User: The target is a nucleoside phosphorylase domain-containing protein from Gnathostomata.

Target sequence: MYNCDAYCIPALSIRQSKISAVVLRTTKRYQTFYDGSSASPVGVCHISMADPFCQKTREVLLDVVKKLGIRHHAKGTMVTIEGPRFSSRAESLMFRQWQGDVINMTTVPEVALAKEAGICYASIAMATDYDCWKEHEEAVSVEKVLKIMKENANKALSILLTAIPQVASMNWSECIKSLRVSQEGSVMLPKH

Starting minibinder: GKLRIYIVSLTPADGDPDAIIQVLIHVSNDPERREWAERLLRRIEENARENGFRASRQLVEVS

Co-folded model of the target and the binder:
């Protein structure tokens, strides 16, 4: 069974993505902390998703992968699907026409919730297989998938071990303040 | 102020080797934002479980 998490080069990539509404052909996962329950925050949050990922965090990750000599794509559009099934060939072609670069099952709702929380969030998309939209798609053996996953895990560990001290040495006050201001400005409170 | 970095590792629940998806999260250290971070982490863990992953977290605090 193939993993359709990526359609391009089996290389580590860092994505700045706009989250497609198509991920959302399913909505069983809440995409907001403002859900009306007594434990939730008061009001409704209309958080902006025009730029879903933290640019400053993305820049750190880009600098790290360059320092480590890891092949990467600096930009891309992430499509999140509900799963658990993989995409059909027709669905994969549709996502390709929407300029989707990678597919996963988790970035939504994570990215929306991170914005509501005022948290700097970015992700590294590491391809495990090719999307089935390639015309001469070869069957990917279980052995090849497992090898790619192990290589990707080693790359991810190297990136994180390099990124953490770099993040720790930087000043994040303005970035966090901007996220807080954006979150607070997006909340509409109920009237008395 | 203090910076907290959460590292979330996702592995397939059925014991398949080592598909690790790392999520780098930065939070401010004030109590309100700490509560938001805990809520975010709970949602990440729930979402991972629903998609057949086991999530683990690691916290790194930087002063």
């Amino acid at each position: 069974m193939y993993n359709c998490d990526a359609y391009c080069i089996p290389a580590l990539s860092i994505r700045q993505s706009k989250i497609s509404a198509v991920v959302l052909r399913t909505t069983k996962r809440y995409q907001t902390f403002y859900d009306g329950s007594s434990a939730s925050p008061v009001g409704v949050c209309h958080i902006s998703m025009a730029d879903p990922f933290c640019q400053k965090t993305r820049e750190v990750l880009l600098d790290v992968v360059k320092k480590l000599g890891i092949r990467h794509h600096a930009k891309g559009t992430m499509v999140t699907i509900e799963g658990p099934r993989f995409s059909s060939r027709a669905e994969s072609l549709m996502f390709r026409q929407w300029q989707g670069d990678v597919i996963n099952m988790t970035t939504v709702p994570e990215v929306a919730l991170a914005k509501e929380a005022g948290i700097c969030y970015a992700s590294i998309a590491m391809a495990t297989d090719y999307d089935c939209w390639k015309e001469h798609e070869e069957a990917v053996s279980v052995e090849k998938v497992l090898k790619i996953m192990k290589e990707n895990a080693n790359k991810a560990l190297s990136i994180l071990l390099t990124a953490i001290p770099q993040v720790a040495s930087m000043n994040w006050s303005e970035c966090i303040k901007s996220l807080r201001v954006s979150q607070e400005g997006s909340v509409m409170l109920p009237k008395h | 102020g203090k910076l907290r970095i959460y590292i979330v590792s996702l592995t397939p629940a059925d014991g398949d080797p080592d598909a690790i998806i790392q999520v780098l999260i930065h939070v401010s250290n004030d109590p309100e934002r700490r509560e938001w971070a805990e809520r975010l982490l709970r949602r990440i863990e729930e979402n991972a479980r629903e998609n057949g992953f086991r999530a683990s977290r690691q916290l790194v605090e930087v002063s």

Advisor: All structures and changes in binding here are predictions, not measurements.

User: What does Gln22His do to the binder?

Advisor: Computed binding stays about the same. Position 22 lies on the binder's second strand, but neither version has a reliable placement on the target, so there are no contacts to compare. The starting design remains the current lead.

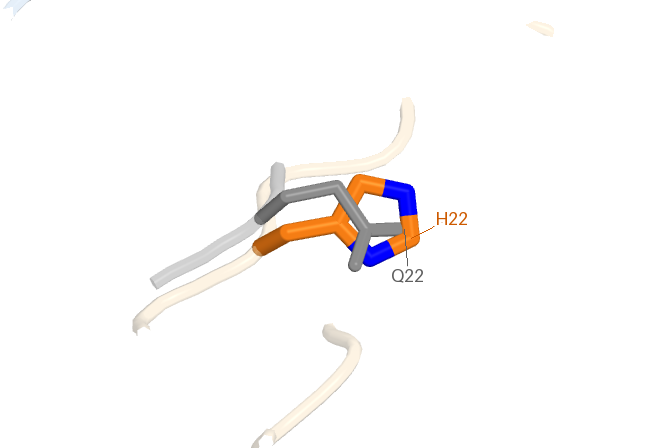
Gln22His, with the old binder overlaid on the new pose, the old side chain gray and the new one orange; target residues, otherwise blue, are too distant to appear. Dashes in these pictures mark polar contacts in a single prediction; the text goes by what most predictions agree on, which may be fewer bonds.

User: And Ile25Val + Arg33Lys?

Advisor: Computed binding goes down, so neither swap is kept. They trim a second-strand side chain and exchange one positive residue for another on the helix. The pose is still uncertain, leaving the drop unexplained.

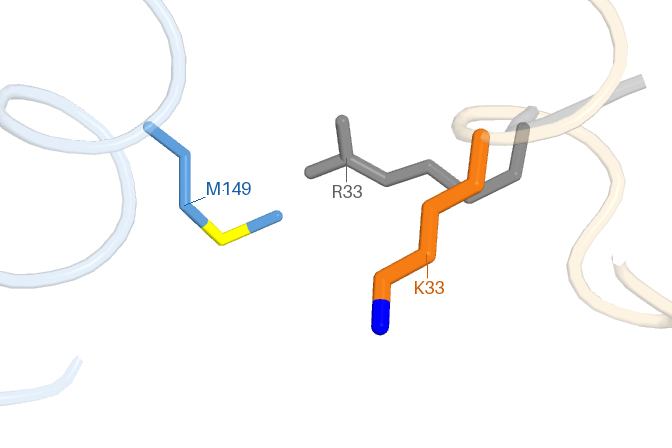
Arg33Lys near target Met149, with the old binder overlaid on the new pose.

User: What about Ala19Arg?

Advisor: Computed binding goes up sharply, making this variant the current lead. The binder now has a credible pose, although Arg19, in a loop, only grazes target Met149 and Ala153. Such light contact does not by itself explain so large a gain.

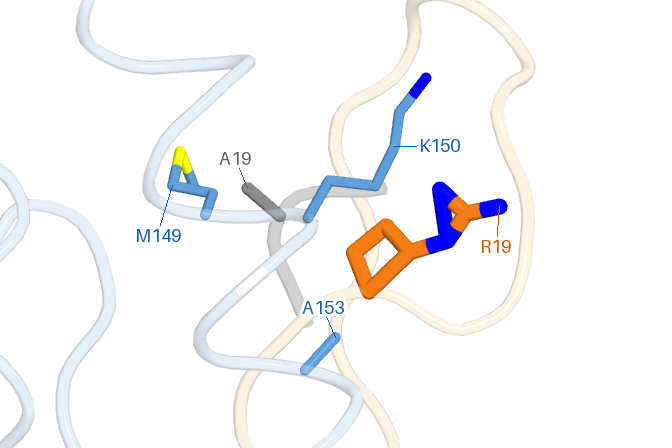
Ala19Arg with target Met149, Lys150 and Ala153.

User: How does Leu10Ile + Leu40Ile fare?

Advisor: It sends computed binding down and is dropped. First-strand position 10 has no stable target contact either way, while helix position 40 rests against target Phe33, Leu113, Ala114 and Ile119 in both versions. Isoleucine branches closer to the backbone and may suit the helix less well, but neither swap is isolated.

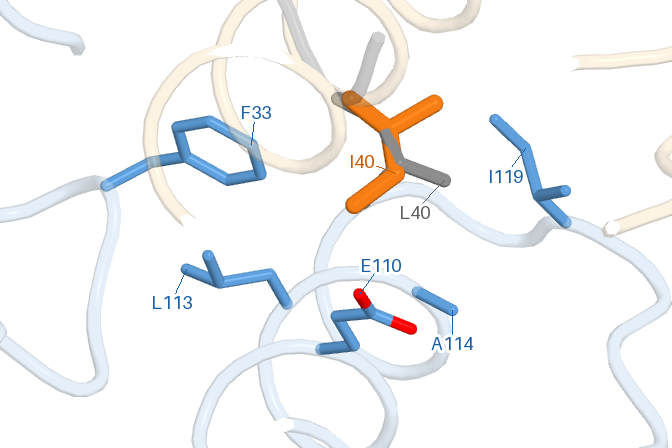
Leu40Ile with target Phe33, Glu110, Leu113, Ala114 and Ile119.

User: What happens with Arg33Lys + Asn51His?

Advisor: Computed binding goes down, and the current lead stands. On the helix, Arg33 hydrogen-bonds to target Gln183 and the backbone of Ala117 and Gly118, despite lying against the like-charged Arg180, and binder Asn51 bonds to target Arg29. The variant docks differently, with Lys33 forming a salt bridge to target Asp5 and touching Met149, and His51 meeting target Pro165. Losing the original hydrogen bonds may outweigh these additions.

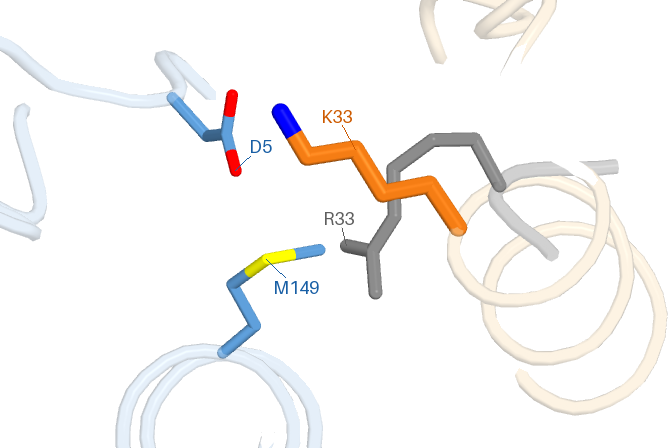
Arg33Lys with target Asp5 and Met149, the old binder overlaid on the new pose.

User: And Gln22Pro?

Advisor: There is little change in computed binding, so Gln22 stays. It touches target Leu160, whereas proline reaches Ala156 too, and binder Arg19 settles against target Met149. The extra packing may be offset by proline's poor fit in a strand.

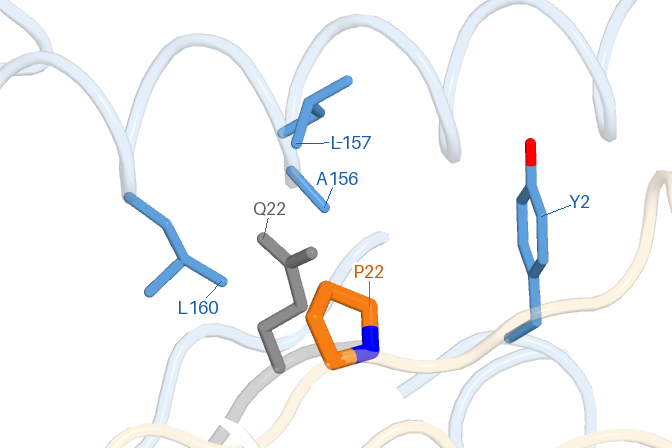
Gln22Pro with target Tyr2, Ala156, Leu157 and Leu160.

User: What does Asp16Ser + Ala55Pro give?

Advisor: Computed binding goes up, and both swaps enter the current lead. Loop residue Asp16 only brushes target Lys150, and Ser16 has no lasting contact. Neither residue at third-strand position 55 engages the target consistently. The contacts do not explain this gain.

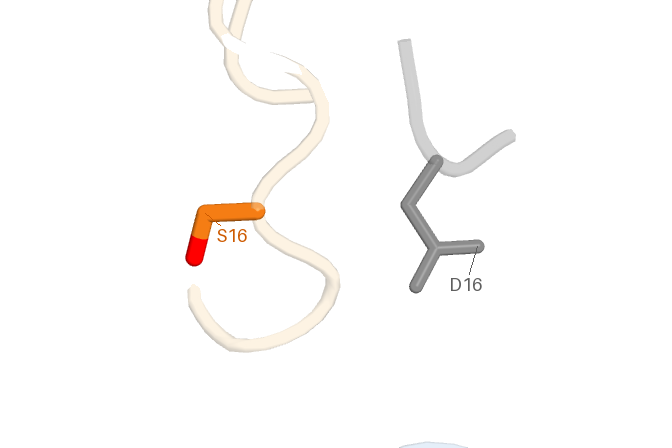
Asp16Ser, with the old binder overlaid on the new pose and no target residue near enough to draw.

User: How about Gln22His + His26Asp + Asn29Asp?

Advisor: This variant takes computed binding up and becomes the current lead. Beforehand, binder Gln22 and His26 pair backbone to backbone with target Ile124 and Cys120, respectively. The pose then shifts: His22 hydrogen-bonds to target Glu110 and Tyr121, while Asp26, on the same strand, lies against target Ile119 and forms a salt bridge with Arg180. Loop position 29 has no stable contact in either version.

The charge pairing plausibly helps, but no swap can take sole credit. Gln22His alone makes little difference in the starting design.

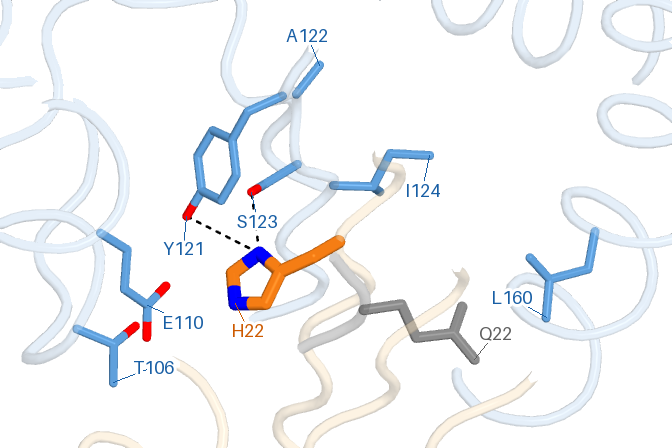
Gln22His among target residues including Thr106, Glu110, Tyr121, Ser123 and Ile124.

User: What comes of Leu10Pro + Val27Arg?

Advisor: Computed binding goes up, and both swaps are carried forward. Pro10 reaches target Thr106, where leucine has no steady partner. On the second strand, Arg27 gives up valine's packing against target Trp172 and Ile176 but keeps the backbone hydrogen bond to Arg180. Binder Ile20 also gains target Met78, Asn104 and Ser123, while binder Leu3 and Pro17 lose some contacts. The new packing may more than repay those losses.

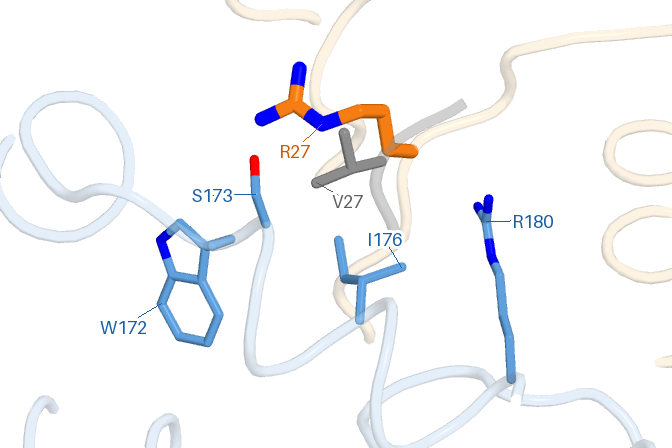
Val27Arg with target Trp172, Ser173, Ile176 and Arg180.

User: And Ile5Glu + Arg19Met?

Advisor: Computed binding goes down steeply, so the current lead holds. There, first-strand Ile5 touches target Val167, and Arg19 makes a salt bridge with target Asp5 and pairs with the backbone of Met126. Neither replacement holds a contact, and the pose shifts. Putting a charge at a hydrophobic contact and removing a paired charge could both hurt, despite a new salt bridge from binder Asp30 to target Arg180.

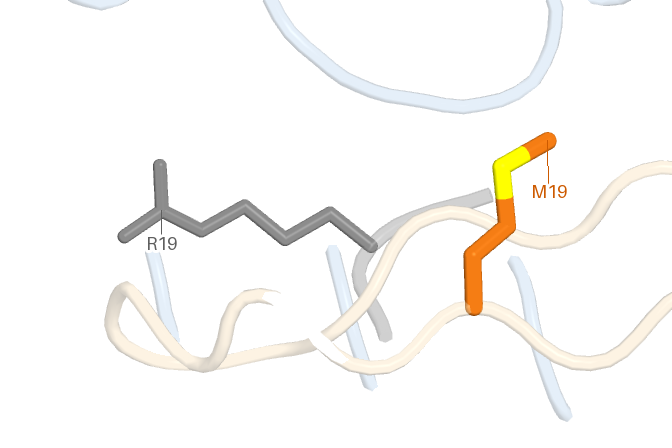
Arg19Met, with the old binder overlaid on the new pose and no target residue within drawing range.

User: What does Leu40Tyr do?

Advisor: It drives computed binding far down, and leucine stays. Tyrosine meets the same target patch of Phe33, Leu113, Ala114 and Ile119, but binder His22 and Asn47 lose their hydrogen bonds to target Thr106, with His22 picking up target Glu110. The larger, more polar ring probably fits this hydrophobic site poorly and disturbs its neighbors.

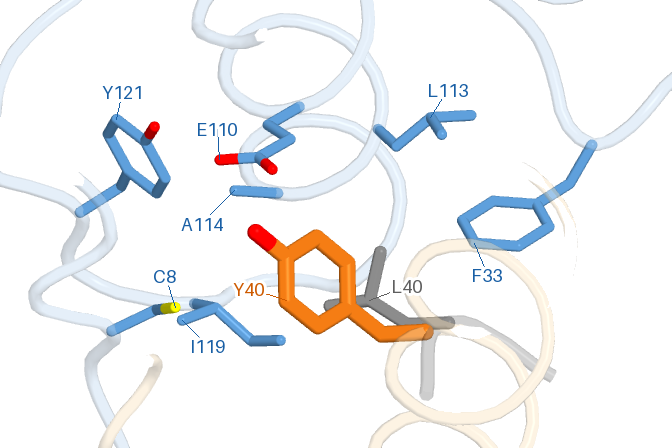
Leu40Tyr among target residues including Phe33, Leu113, Ala114, Ile119 and Tyr121.

User: And Arg39Leu?

Advisor: Computed binding is essentially level, and the swap is not adopted. Either side chain at this helix position leans on target Phe33, suggesting that nonpolar contact matters more here than charge.

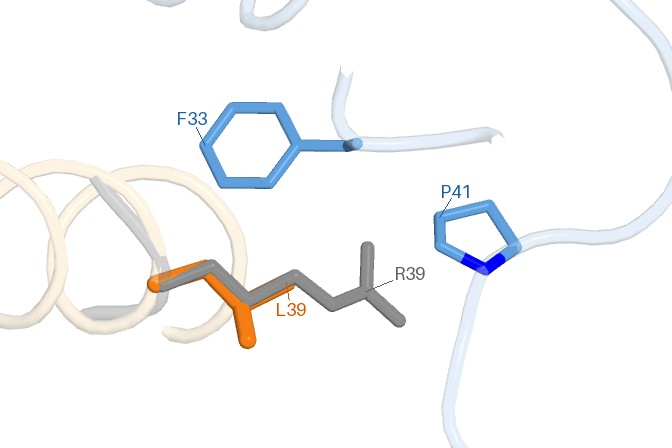
Arg39Leu with target Phe33 and Pro41.

User: How does Ile20Ala + Ile25Ala + Arg27Lys turn out?

Advisor: Computed binding goes down by a wide margin, leaving the current lead in place. Its Ile20 sits against target Met78, Asn104 and Ser123. Its Ile25 nestles among target Thr57, Cys120, Val167 and Trp172 and pairs with the Cys120 backbone, while its Arg27 bonds to target Arg180. None of the replacements keeps a stable contact. Alanine is probably too small to anchor the strand, though the lysine may contribute to the loss.

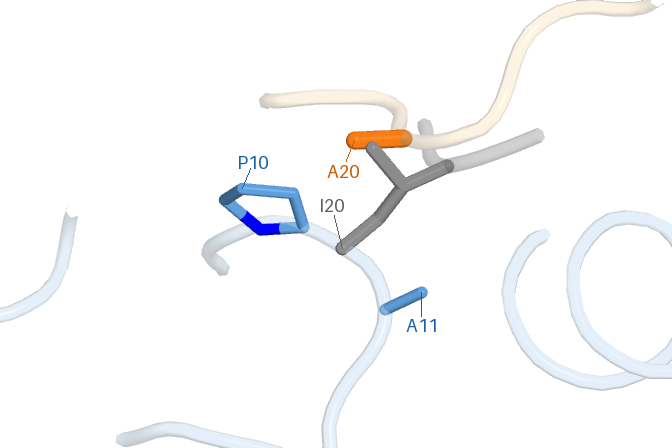
Ile20Ala with target Pro10 and Ala11, the old binder overlaid on the new pose.

User: What about Ile20Val + Ile21Val + Trp36Phe?

Advisor: With these, computed binding goes down, so none is kept. On the second strand, Val20 retains target Asn104 but trades Met78 and Ser123 for Ala125. Val21 keeps target Leu160 and the backbone pairing with Ile124 but loses Met126. On the helix, Phe36 touches target Phe33, Tyr34, Pro41 and Ala117, just as tryptophan does. Thinner strand packing is a plausible cause, but binder Asp26 also loses its salt bridge, and the smaller ring cannot be ruled out.

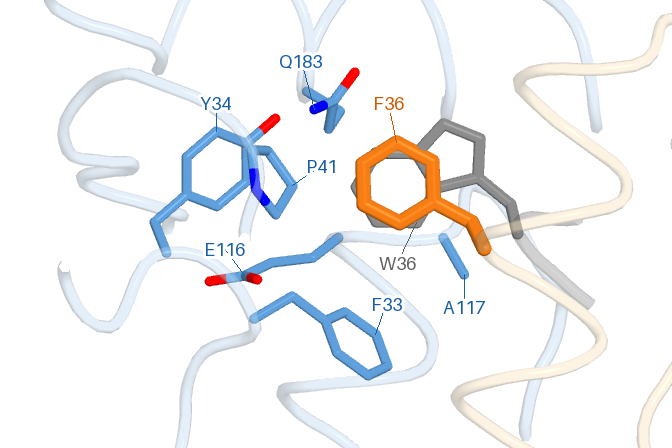
Trp36Phe among target residues including Phe33, Tyr34, Pro41 and Ala117.

User: And Trp36Met + Asn47Ser?

Advisor: Computed binding goes down heavily, and the current lead is unchanged. Met36 keeps target Phe33 and Ala117 but misses Tyr34 and Pro41. Further along the helix, Ser47 still hydrogen-bonds to target Arg29 but lacks asparagine's bonds to Glu110 and the Thr106 backbone. Losing a broad aromatic face and shortening a polar side chain may both matter.

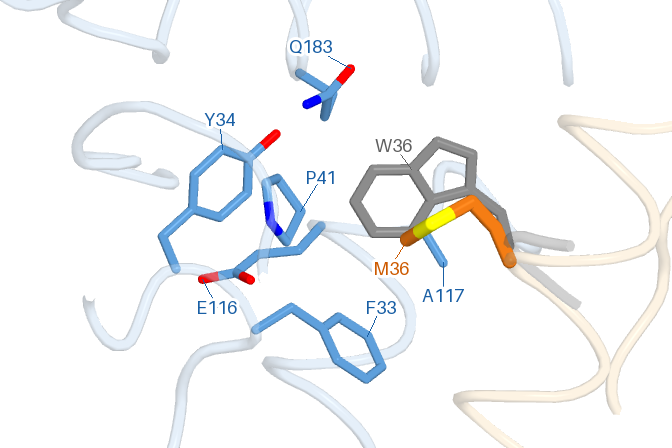
Trp36Met among target residues including Phe33, Tyr34, Pro41 and Ala117.

User: Which design comes out best overall?

Advisor: The one carrying Leu10Pro + Asp16Ser + Ala19Arg + Gln22His + His26Asp + Val27Arg + Asn29Asp + Ala55Pro. Its computed binding is far above the start's, and its interface is confidently predicted.

Final sequence: GKLRIYIVSPTPADGSPDRIIHVLIDRSDDPERREWAERLLRRIEENARENGFRPSRQLVEVS

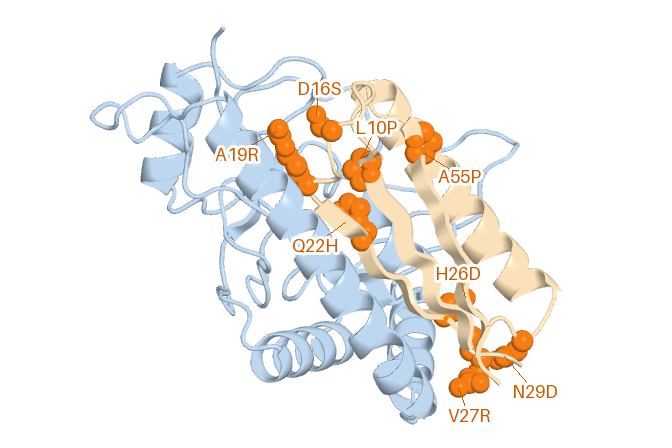
The whole final complex, with the target pale blue, the binder pale orange and side chains that differ from the start as orange spheres.

User: So what does this target want from a binder?

Advisor: The predictions favor a strand that pairs with the target's own, joining binder Ile21, Val23 and Ile25 to the backbone of target Ile124, Ala122 and Cys120. Full-sized hydrophobic side chains at binder positions 20, 21 and 25 appear to secure it, with His22 adding hydrogen bonds. Complementary charges flank the strand: binder Arg19 meets target Asp5, and binder Asp26 and Asp29 meet target Arg180.

On the binder's helix, they favor a broad aromatic at 36 and leucine at 40 for the hydrophobic surface around target Phe33, plus asparagines at 47 and 51 for hydrogen bonds around target Arg29. Position 39 accepts arginine or leucine.

The clearest thing to avoid is tyrosine at binder position 40. With less certainty, since those swaps come in groups, the predictions also disfavor shrinking the strand's isoleucines, placing an acid at 5, removing the charge at 19, using lysine at 33, or giving up the ring at 36 and the longer polar reach at 47.